The starting design is a 68-residue minibinder modelled against the acyl-CoA thioester hydrolase YbgC from Planctomycetota.

Target: MITKYEMHIRVRYQETDAQARVHHANYITYFEVVRTEMLRELGFSYREMEESGLFLVVAEAECKYKAPAVFDDLLCVSVETTRAKGVRIENRYEVRRDDEIIATGRTLLACVDKAGKPRPIPKRLCPPE

Starting binder: GPTVYELRLFLQFEGDNVYLDVRVRFDDGEEESVRVPLEPDPNGRFFHARLRDDDFDLDFDVRDFLRN

Computed backbone of the complex, before any changes:
Amino acid sequence: MITKYEMHIRVRYQETDAQARVHHANYITYFEVVRTEMLRELGFSYREMEESGLFLVVAEAECKYKAPAVFDDLLCVSVETTRAKGVRIENRYEVRRDDEIIATGRTLLACVDKAGKPRPIPKRLCPPE
Amino acid sequence: GPTVYELRLFLQFEGDNVYLDVRVRFDDGEEESVRVPLEPDPNGRFFHARLRDDDFDLDFDVRDFLRN
């Protein structure tokens, strides 16, 4: 079962602010992109999960900004699932440019139904015991 | 102005109300916080709010952050 994933993201102009630096909110988007791709590698479509009536919502998110990134940087964005049990998934993230740490992060996801009631995460997202 | 060093977001349920608590720490050591009320999205998402707060230099749609 995949618990780690990484991908490269090329910084685009629309992700930068007036000082040509990646706006801090875009790192939360980079975390979403990389975790969505990890789910895809597990054989999950998030769209299919939603069609079955289950949704992942971000209950908590943290991002620490270590260095700026600029247009055309090639960022390596990684995710590791550190806990997936019950109704919650905890992921940790790292954003690097080559060997330099640009940002680190954490998300806590909760599985809910359409009414927002907590539901067990799908079995495929839980690592075997 | 000062640069955001750390961003923390928390989804909080208090009775029937749902909030997004935002805490920002800047590189000069200042911290700020704001509480954004969330309302159900009539188009089928659970929550809808805009977080556009020039004091925190935040400008993103929390619906995209709280992805269903």

The binder's first strand lies along a target strand, with Tyr5, Leu7, Leu9 and Leu11 making backbone hydrogen bonds to the target's Tyr65, Cys63, Ala61 and Ala59, respectively. Its helix rests against the target's His23, His24, Ala25 and Ile28, and its loop residue Phe46 meets the target's Phe55. All structures and binding effects here, however plausible, are computed and have not been measured.

Each round changes the binder and compares it with the parent, the best design so far. In the first, L11M+D57G leaves the predicted interaction about the same. Met11 keeps leucine's backbone bond and contact with the target's Ala59. Gly57 only grazes the target's His23, where aspartate made a hydrogen bond, so that bond seems dispensable here. The parent stays.

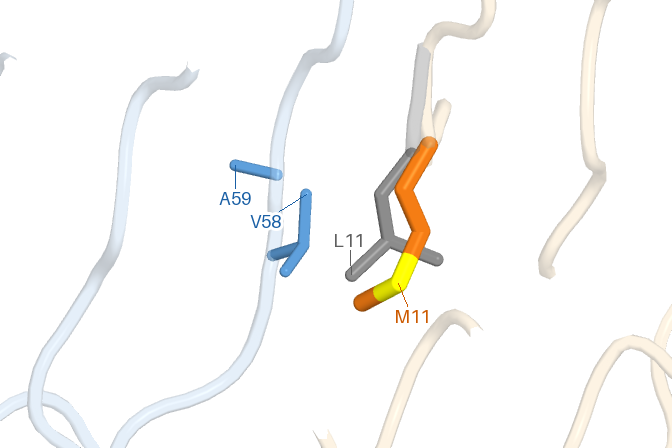
L11M beside the target's Val58 and Ala59, with the old side chain in gray, the new one in orange and target residues in blue. In every panel, a dashed line is a polar contact in that particular model; the description keeps to bonds found in a majority of the models.

V4I+N68W makes the design bind no differently in the model. Ile4 touches the target's His24 and Tyr65, as valine did. Trp68 covers the target's Phe55, Val57 and Val112, but the binder's Phe46 leaves Phe55, so one aromatic contact may simply replace another. Neither change is kept.

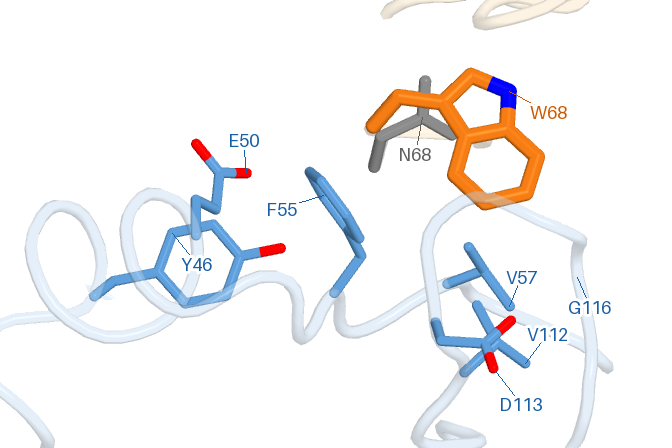
N68W with target residues including Phe55, Val57 and Val112.

With T3R+F10K, predicted affinity climbs. Thr3 hardly reached the target, whereas Arg3 forms a salt bridge with its Asp17 and a hydrogen bond to its Gln19, while lying against the like-charged Arg21. Lys10 keeps phenylalanine's contact with the target's Glu60 and puts a positive charge beside that acid. Either change could be responsible, and both enter the parent.

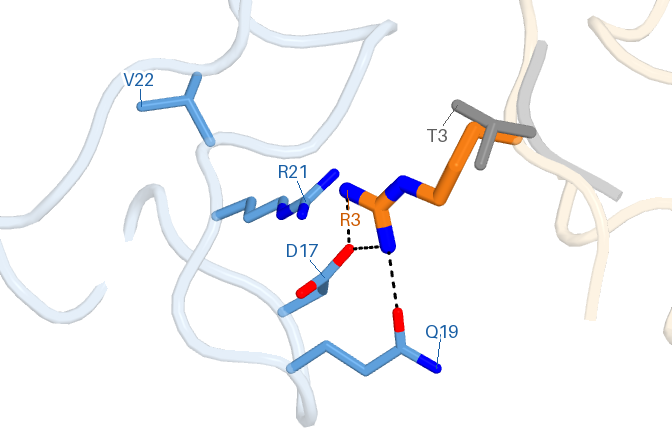
T3R with the target's Asp17, Gln19, Arg21 and Val22.

For Y5K+P40R, the prediction is a gain of affinity. Lys5 makes the same backbone bond to the target's Tyr65 as tyrosine did, and neither proline nor arginine at position 40 touches the target consistently. The pair adds positive charge, but the contacts do not explain the gain. This variant becomes the parent.

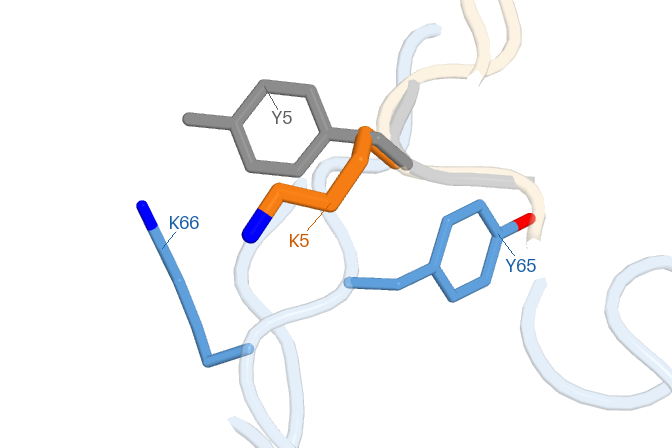
Y5K beside the target's Tyr65 and Lys66.

Following F46Y+D57E, the modelled complex is about equally stable. Position 46 has no lasting target contact with either ring, and Glu57 gives up aspartate's faint touch on the target's His23 and His24. A new salt bridge from the binder's Arg45 to the target's Glu50 brings no overall advantage, and the parent stands.

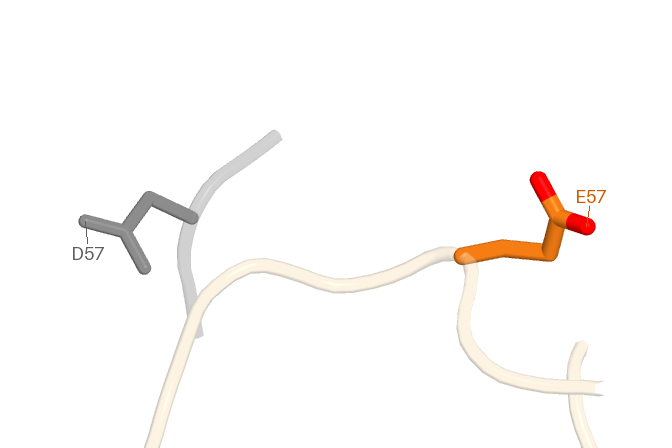
D57E, with the old binder overlaid on the new pose and no target residue near enough to draw.

In the R3K+F65Q variant, predicted recognition of the target is poorer. Lys3 remains near the positive charge of the target's Arg21 but loses arginine's close contact. Gln65 trades phenylalanine's contact with the target's Val58 for one with Ile28 and a hydrogen bond to Thr29, while the binder's Leu7 leaves Ile28. A polar amide may be a poor substitute for a ring on this hydrophobic patch. Both changes are dropped.

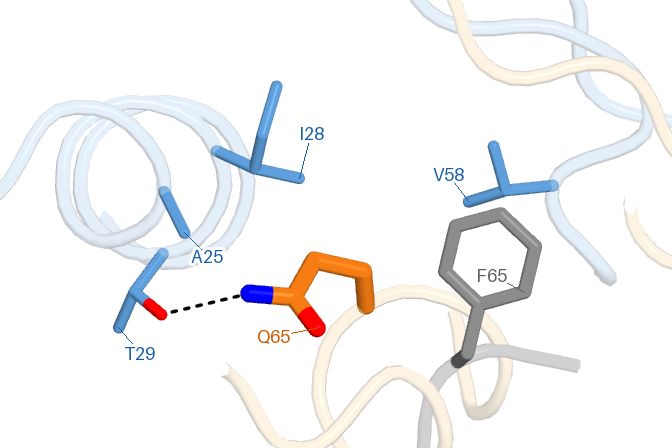
F65Q among the target's Ala25, Ile28, Thr29 and Val58.

The computed interaction is essentially unaffected by E6R+F46L. Glu6 sat against the target's Lys64 and near its Glu62. Arg6 touches both, exchanging one like-charged neighbor for the other, which may explain why reversing the charge achieves little. Leu46 reaches the target's Lys114 and the binder's Arg8 pairs with Glu62, but the parent is retained.

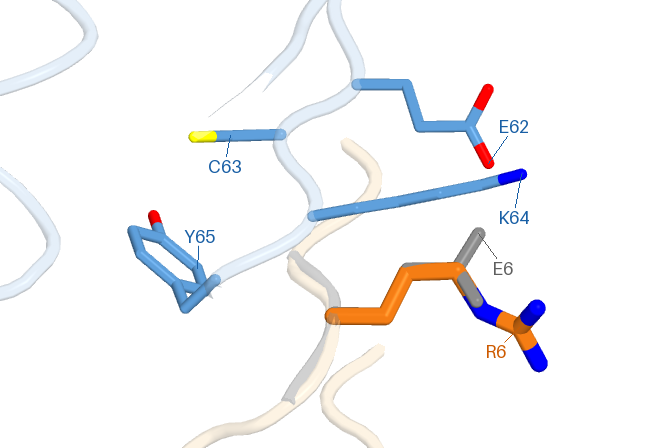
E6R beside the target strand from Glu62 to Tyr65.

L7R+N68Q is predicted to make the design bind far worse. Leu7 nestled against the target's Ile28 and Tyr65. Arg7 leaves Ile28 and hydrogen bonds to Tyr65 and the backbone of His24, probably poor compensation for putting a charge in a hydrophobic spot. Gln68 touches the target's Glu32 and Val58 but loses the hydrogen bonds asparagine made with Glu32, Arg35 and Leu56. The pair is discarded.

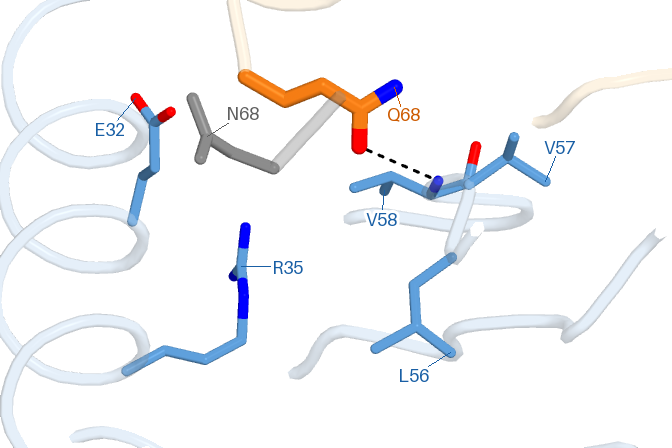
N68Q near the target's Glu32, Arg35 and Val58, with the old binder overlaid on the new pose.

With F60K+D64A, modelled affinity rises. Phe60 had no consistent contact in the parent, while Lys60 lies against the target's His23. Asp64 only brushed the target's Glu32, another acid, whereas Ala64 settles against its Ala25 and Ile28. A small nonpolar side chain plausibly lets the helix sit closer, though the two changes cannot be separated. The binder's Phe46 also gains the target's Val57, Val112 and Lys114. Both changes are carried forward.

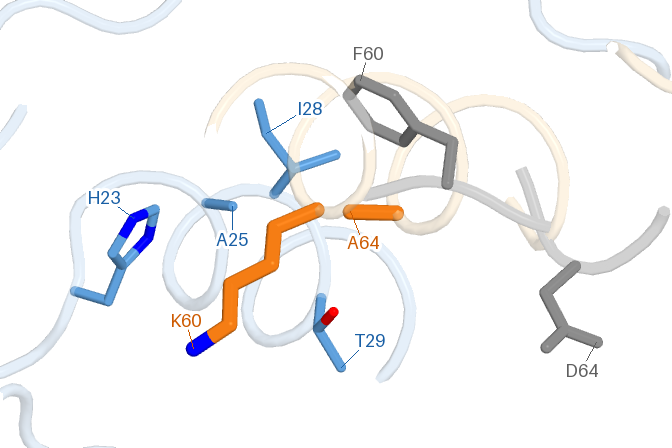
F60K+D64A with the target's His23, Ala25, Ile28 and Thr29, the old binder overlaid on the new pose.

For V4P+R8E, the expected outcome is a loss of affinity. Pro4 preserves valine's contacts with the target's His24 and Tyr65, although proline constrains the backbone just before the strand. Glu8 replaces a positive charge with a negative one against the target's Glu62, and the binder's Lys10 loses the salt bridge it makes to the target's Glu60 in the parent. Repulsion is a likely contributor. The parent holds.

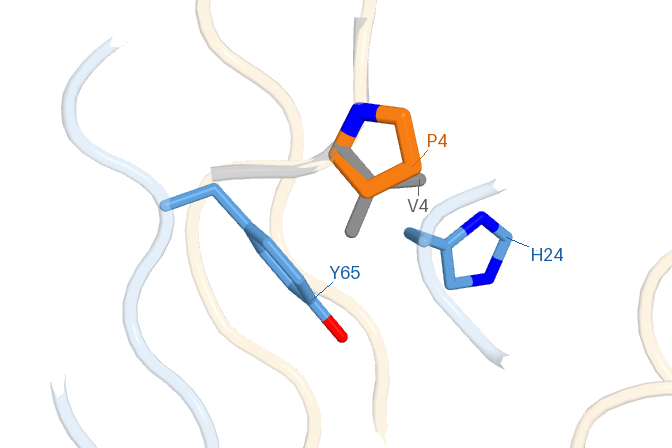
V4P against the target's His24 and Tyr65.

Following A64L+N68M, the predicted complex is much less stable. Leu64 keeps the target's Ile28 but loses Ala25. Met68 abandons asparagine's hydrogen bonds to the target's Ile28 and Arg35, reaching instead toward Thr36, Leu39, Tyr46 and Leu56. The binder shifts and its Lys10 parts from the target's Glu60, suggesting that the extra bulk does not fit the parent's pose. Neither change survives.

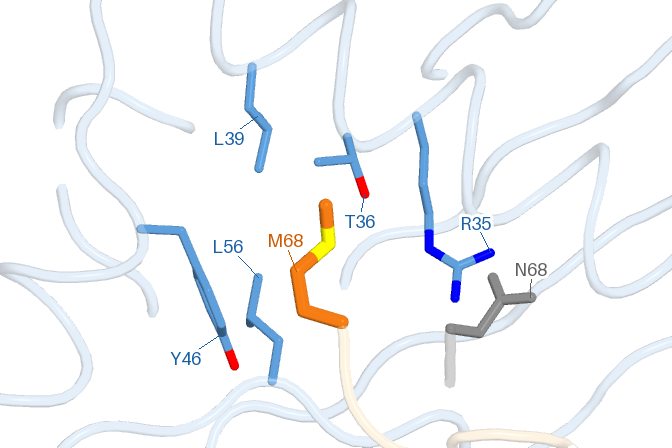
N68M with the target's Arg35, Thr36, Leu39, Tyr46 and Leu56, the old binder overlaid on the new pose.

In the K5L+L11F variant, modelled recognition is far poorer. Both positions keep their backbone bonds, and Phe11 touches the target's Ala59 as leucine did. The losses come elsewhere: the binder's Leu7, Phe46 and Asp57 let go of the target's Ile28, Val57 and His23, respectively. The rigid ring or the missing charge might be to blame, but the local contacts do not say. The parent is unchanged.

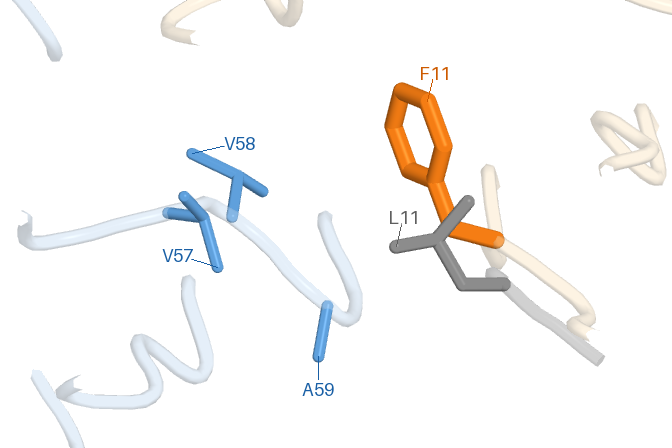
L11F beside the target's Val57, Val58 and Ala59.

With E6D+K10Y, the predicted interaction suffers. Asp6 still touches the target's Lys64 and is clear of its Glu62. Tyr10 lies across the target's Glu60 and Glu62 and hydrogen bonds to the latter, but cannot replace lysine's salt bridge to Glu60. The binder's Phe46 also loses much of its contact. The result fits a preference for positive charge at position 10, and the pair is set aside.

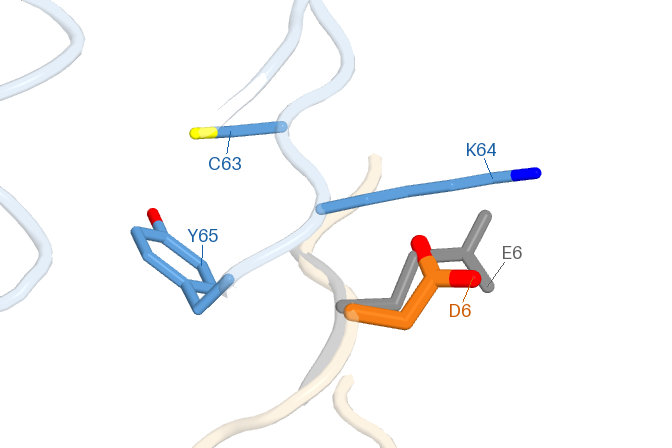
E6D beside the target's Cys63, Lys64 and Tyr65.

L7F+D57Y makes the design bind far worse, according to the model. Phe7 keeps the target's Ile28 and Tyr65 and adds contact with Cys63, while Tyr57 loses aspartate's hydrogen bond to the target's His23. The pose moves, pulling the binder's Phe46 off the target's Phe55, Val57 and Val112. Since earlier parents tolerated other residues at position 57, crowding at position 7 is a reasonable suspect. The parent remains.

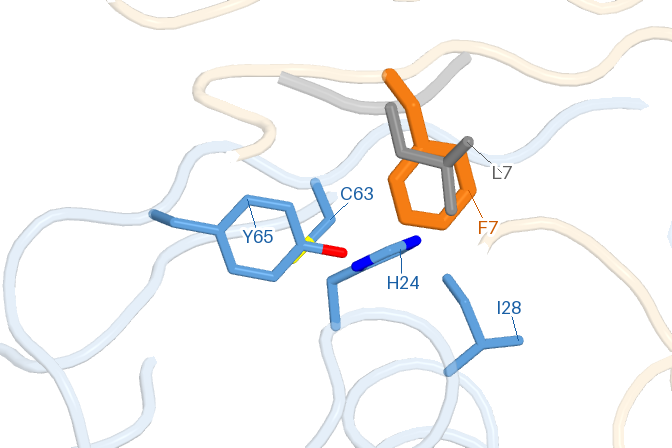
L7F among the target's His24, Ile28, Cys63 and Tyr65.

With L7N+N68W, computed affinity slips. Asn7 holds the backbone bond to the target's Cys63 and still touches Tyr65, but the smaller, polar side chain loses Ile28. Trp68 trades asparagine's hydrogen bonds to the target's Ile28 and Arg35 for bonds to Tyr46 and Leu56 and a broad hydrophobic contact. N68W was tolerated earlier, which points toward position 7, although the parent has changed since. Neither change is adopted.

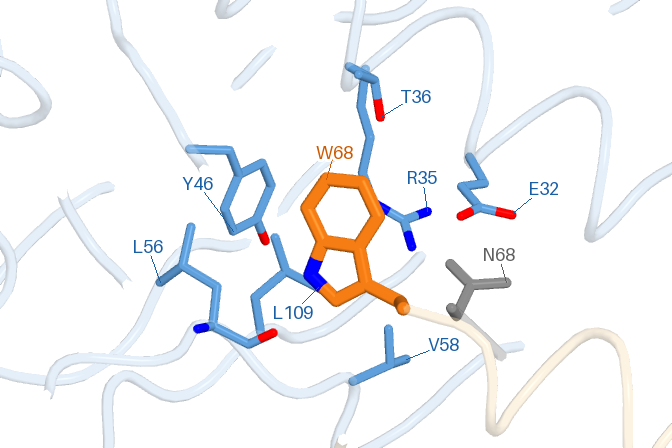
N68W with target residues including Arg35, Tyr46, Leu56, Val58 and Leu109.

For E6L+L9I, the prediction is a large loss of affinity. In the parent, Glu6 lies against the target's Lys64 and Leu9 makes a backbone bond to its Ala61. The variant cannot be placed reliably on the target, so there are no new contacts to interpret. Removing the charge or adding a branch near the backbone might disturb the pairing strand. Both changes are rejected.

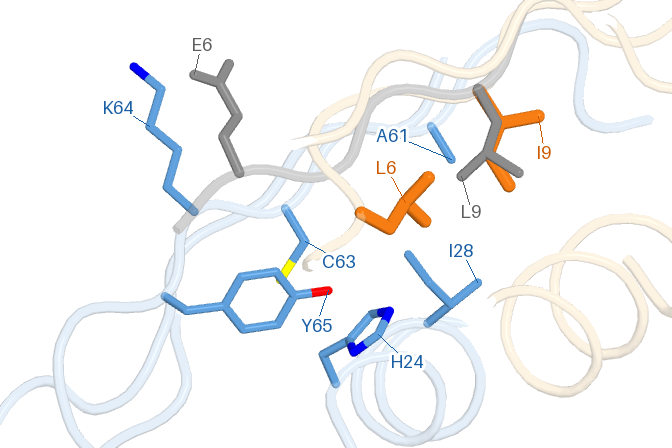
E6L+L9I laid onto the parent's pose, with target residues including Ile28, Ala61, Cys63 and Lys64.

Following K5E+K60F, the modelled complex is far less stable. Glu5 keeps the backbone bond to the target's Tyr65, and Phe60 contacts the target's Ala25 where lysine met His23. The binder moves, its Lys10 loses the salt bridge, and its Phe46 leaves the target's Val57 and Val112. One or both of the replaced lysines may help hold the pose, and the parent keeps them.

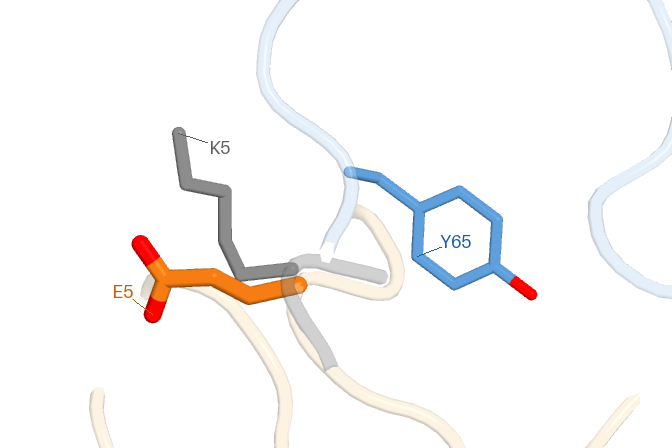
K5E beside the target's Tyr65.

The best design overall carries T3R+Y5K+F10K+P40R+F60K+D64A. It is predicted to bind far better than the start, with a confidently modelled interface.

Final binder: GPRVKELRLKLQFEGDNVYLDVRVRFDDGEEESVRVPLERDPNGRFFHARLRDDDFDLDKDVRAFLRN

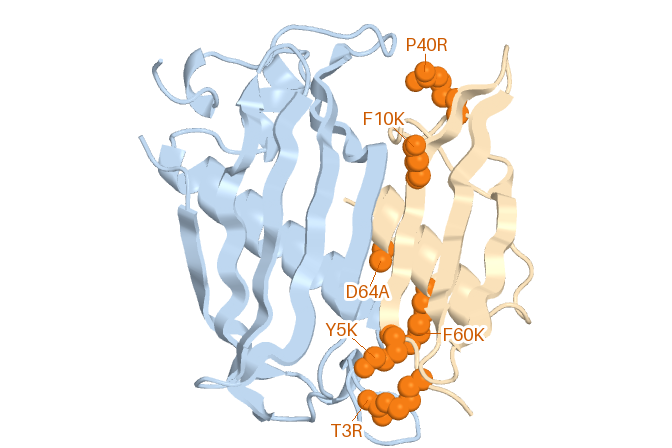
The final complex, with the target in pale blue, the binder in pale orange and side chains that differ from the start as orange spheres.

The predictions favor a binder that pairs positions 5, 7, 9 and 11 with the target strand from Ala59 to Tyr65. Leucine at 7 suits the space by the target's Ile28 and Tyr65, as variants with charged, polar or aromatic replacements all fare worse. Leucine is also the safest choice at 9 and 11, with methionine tolerated at 11. Positive side chains at 8 and 10 complement the target's Glu62 and Glu60. Arginine at 3 and lysine at 5 are favored too, though Arg3's salt bridge is absent from the final model and Lys5's role is unexplained.

On the binder's helix, the models favor lysine at 60 by the target's His23, a small alanine at 64 against its Ala25 and Ile28, and phenylalanine at 65 over its Val58. The binder's Asn68 supplies hydrogen bonds to the target's Ile28 and Arg35, and its Phe46 covers the hydrophobic patch around the target's Phe55. Because every change came with a partner, these preferences are inferences. The things to avoid appear to be extra bulk at 7 or 64, acids at 5 or 8, and a polar residue at 65.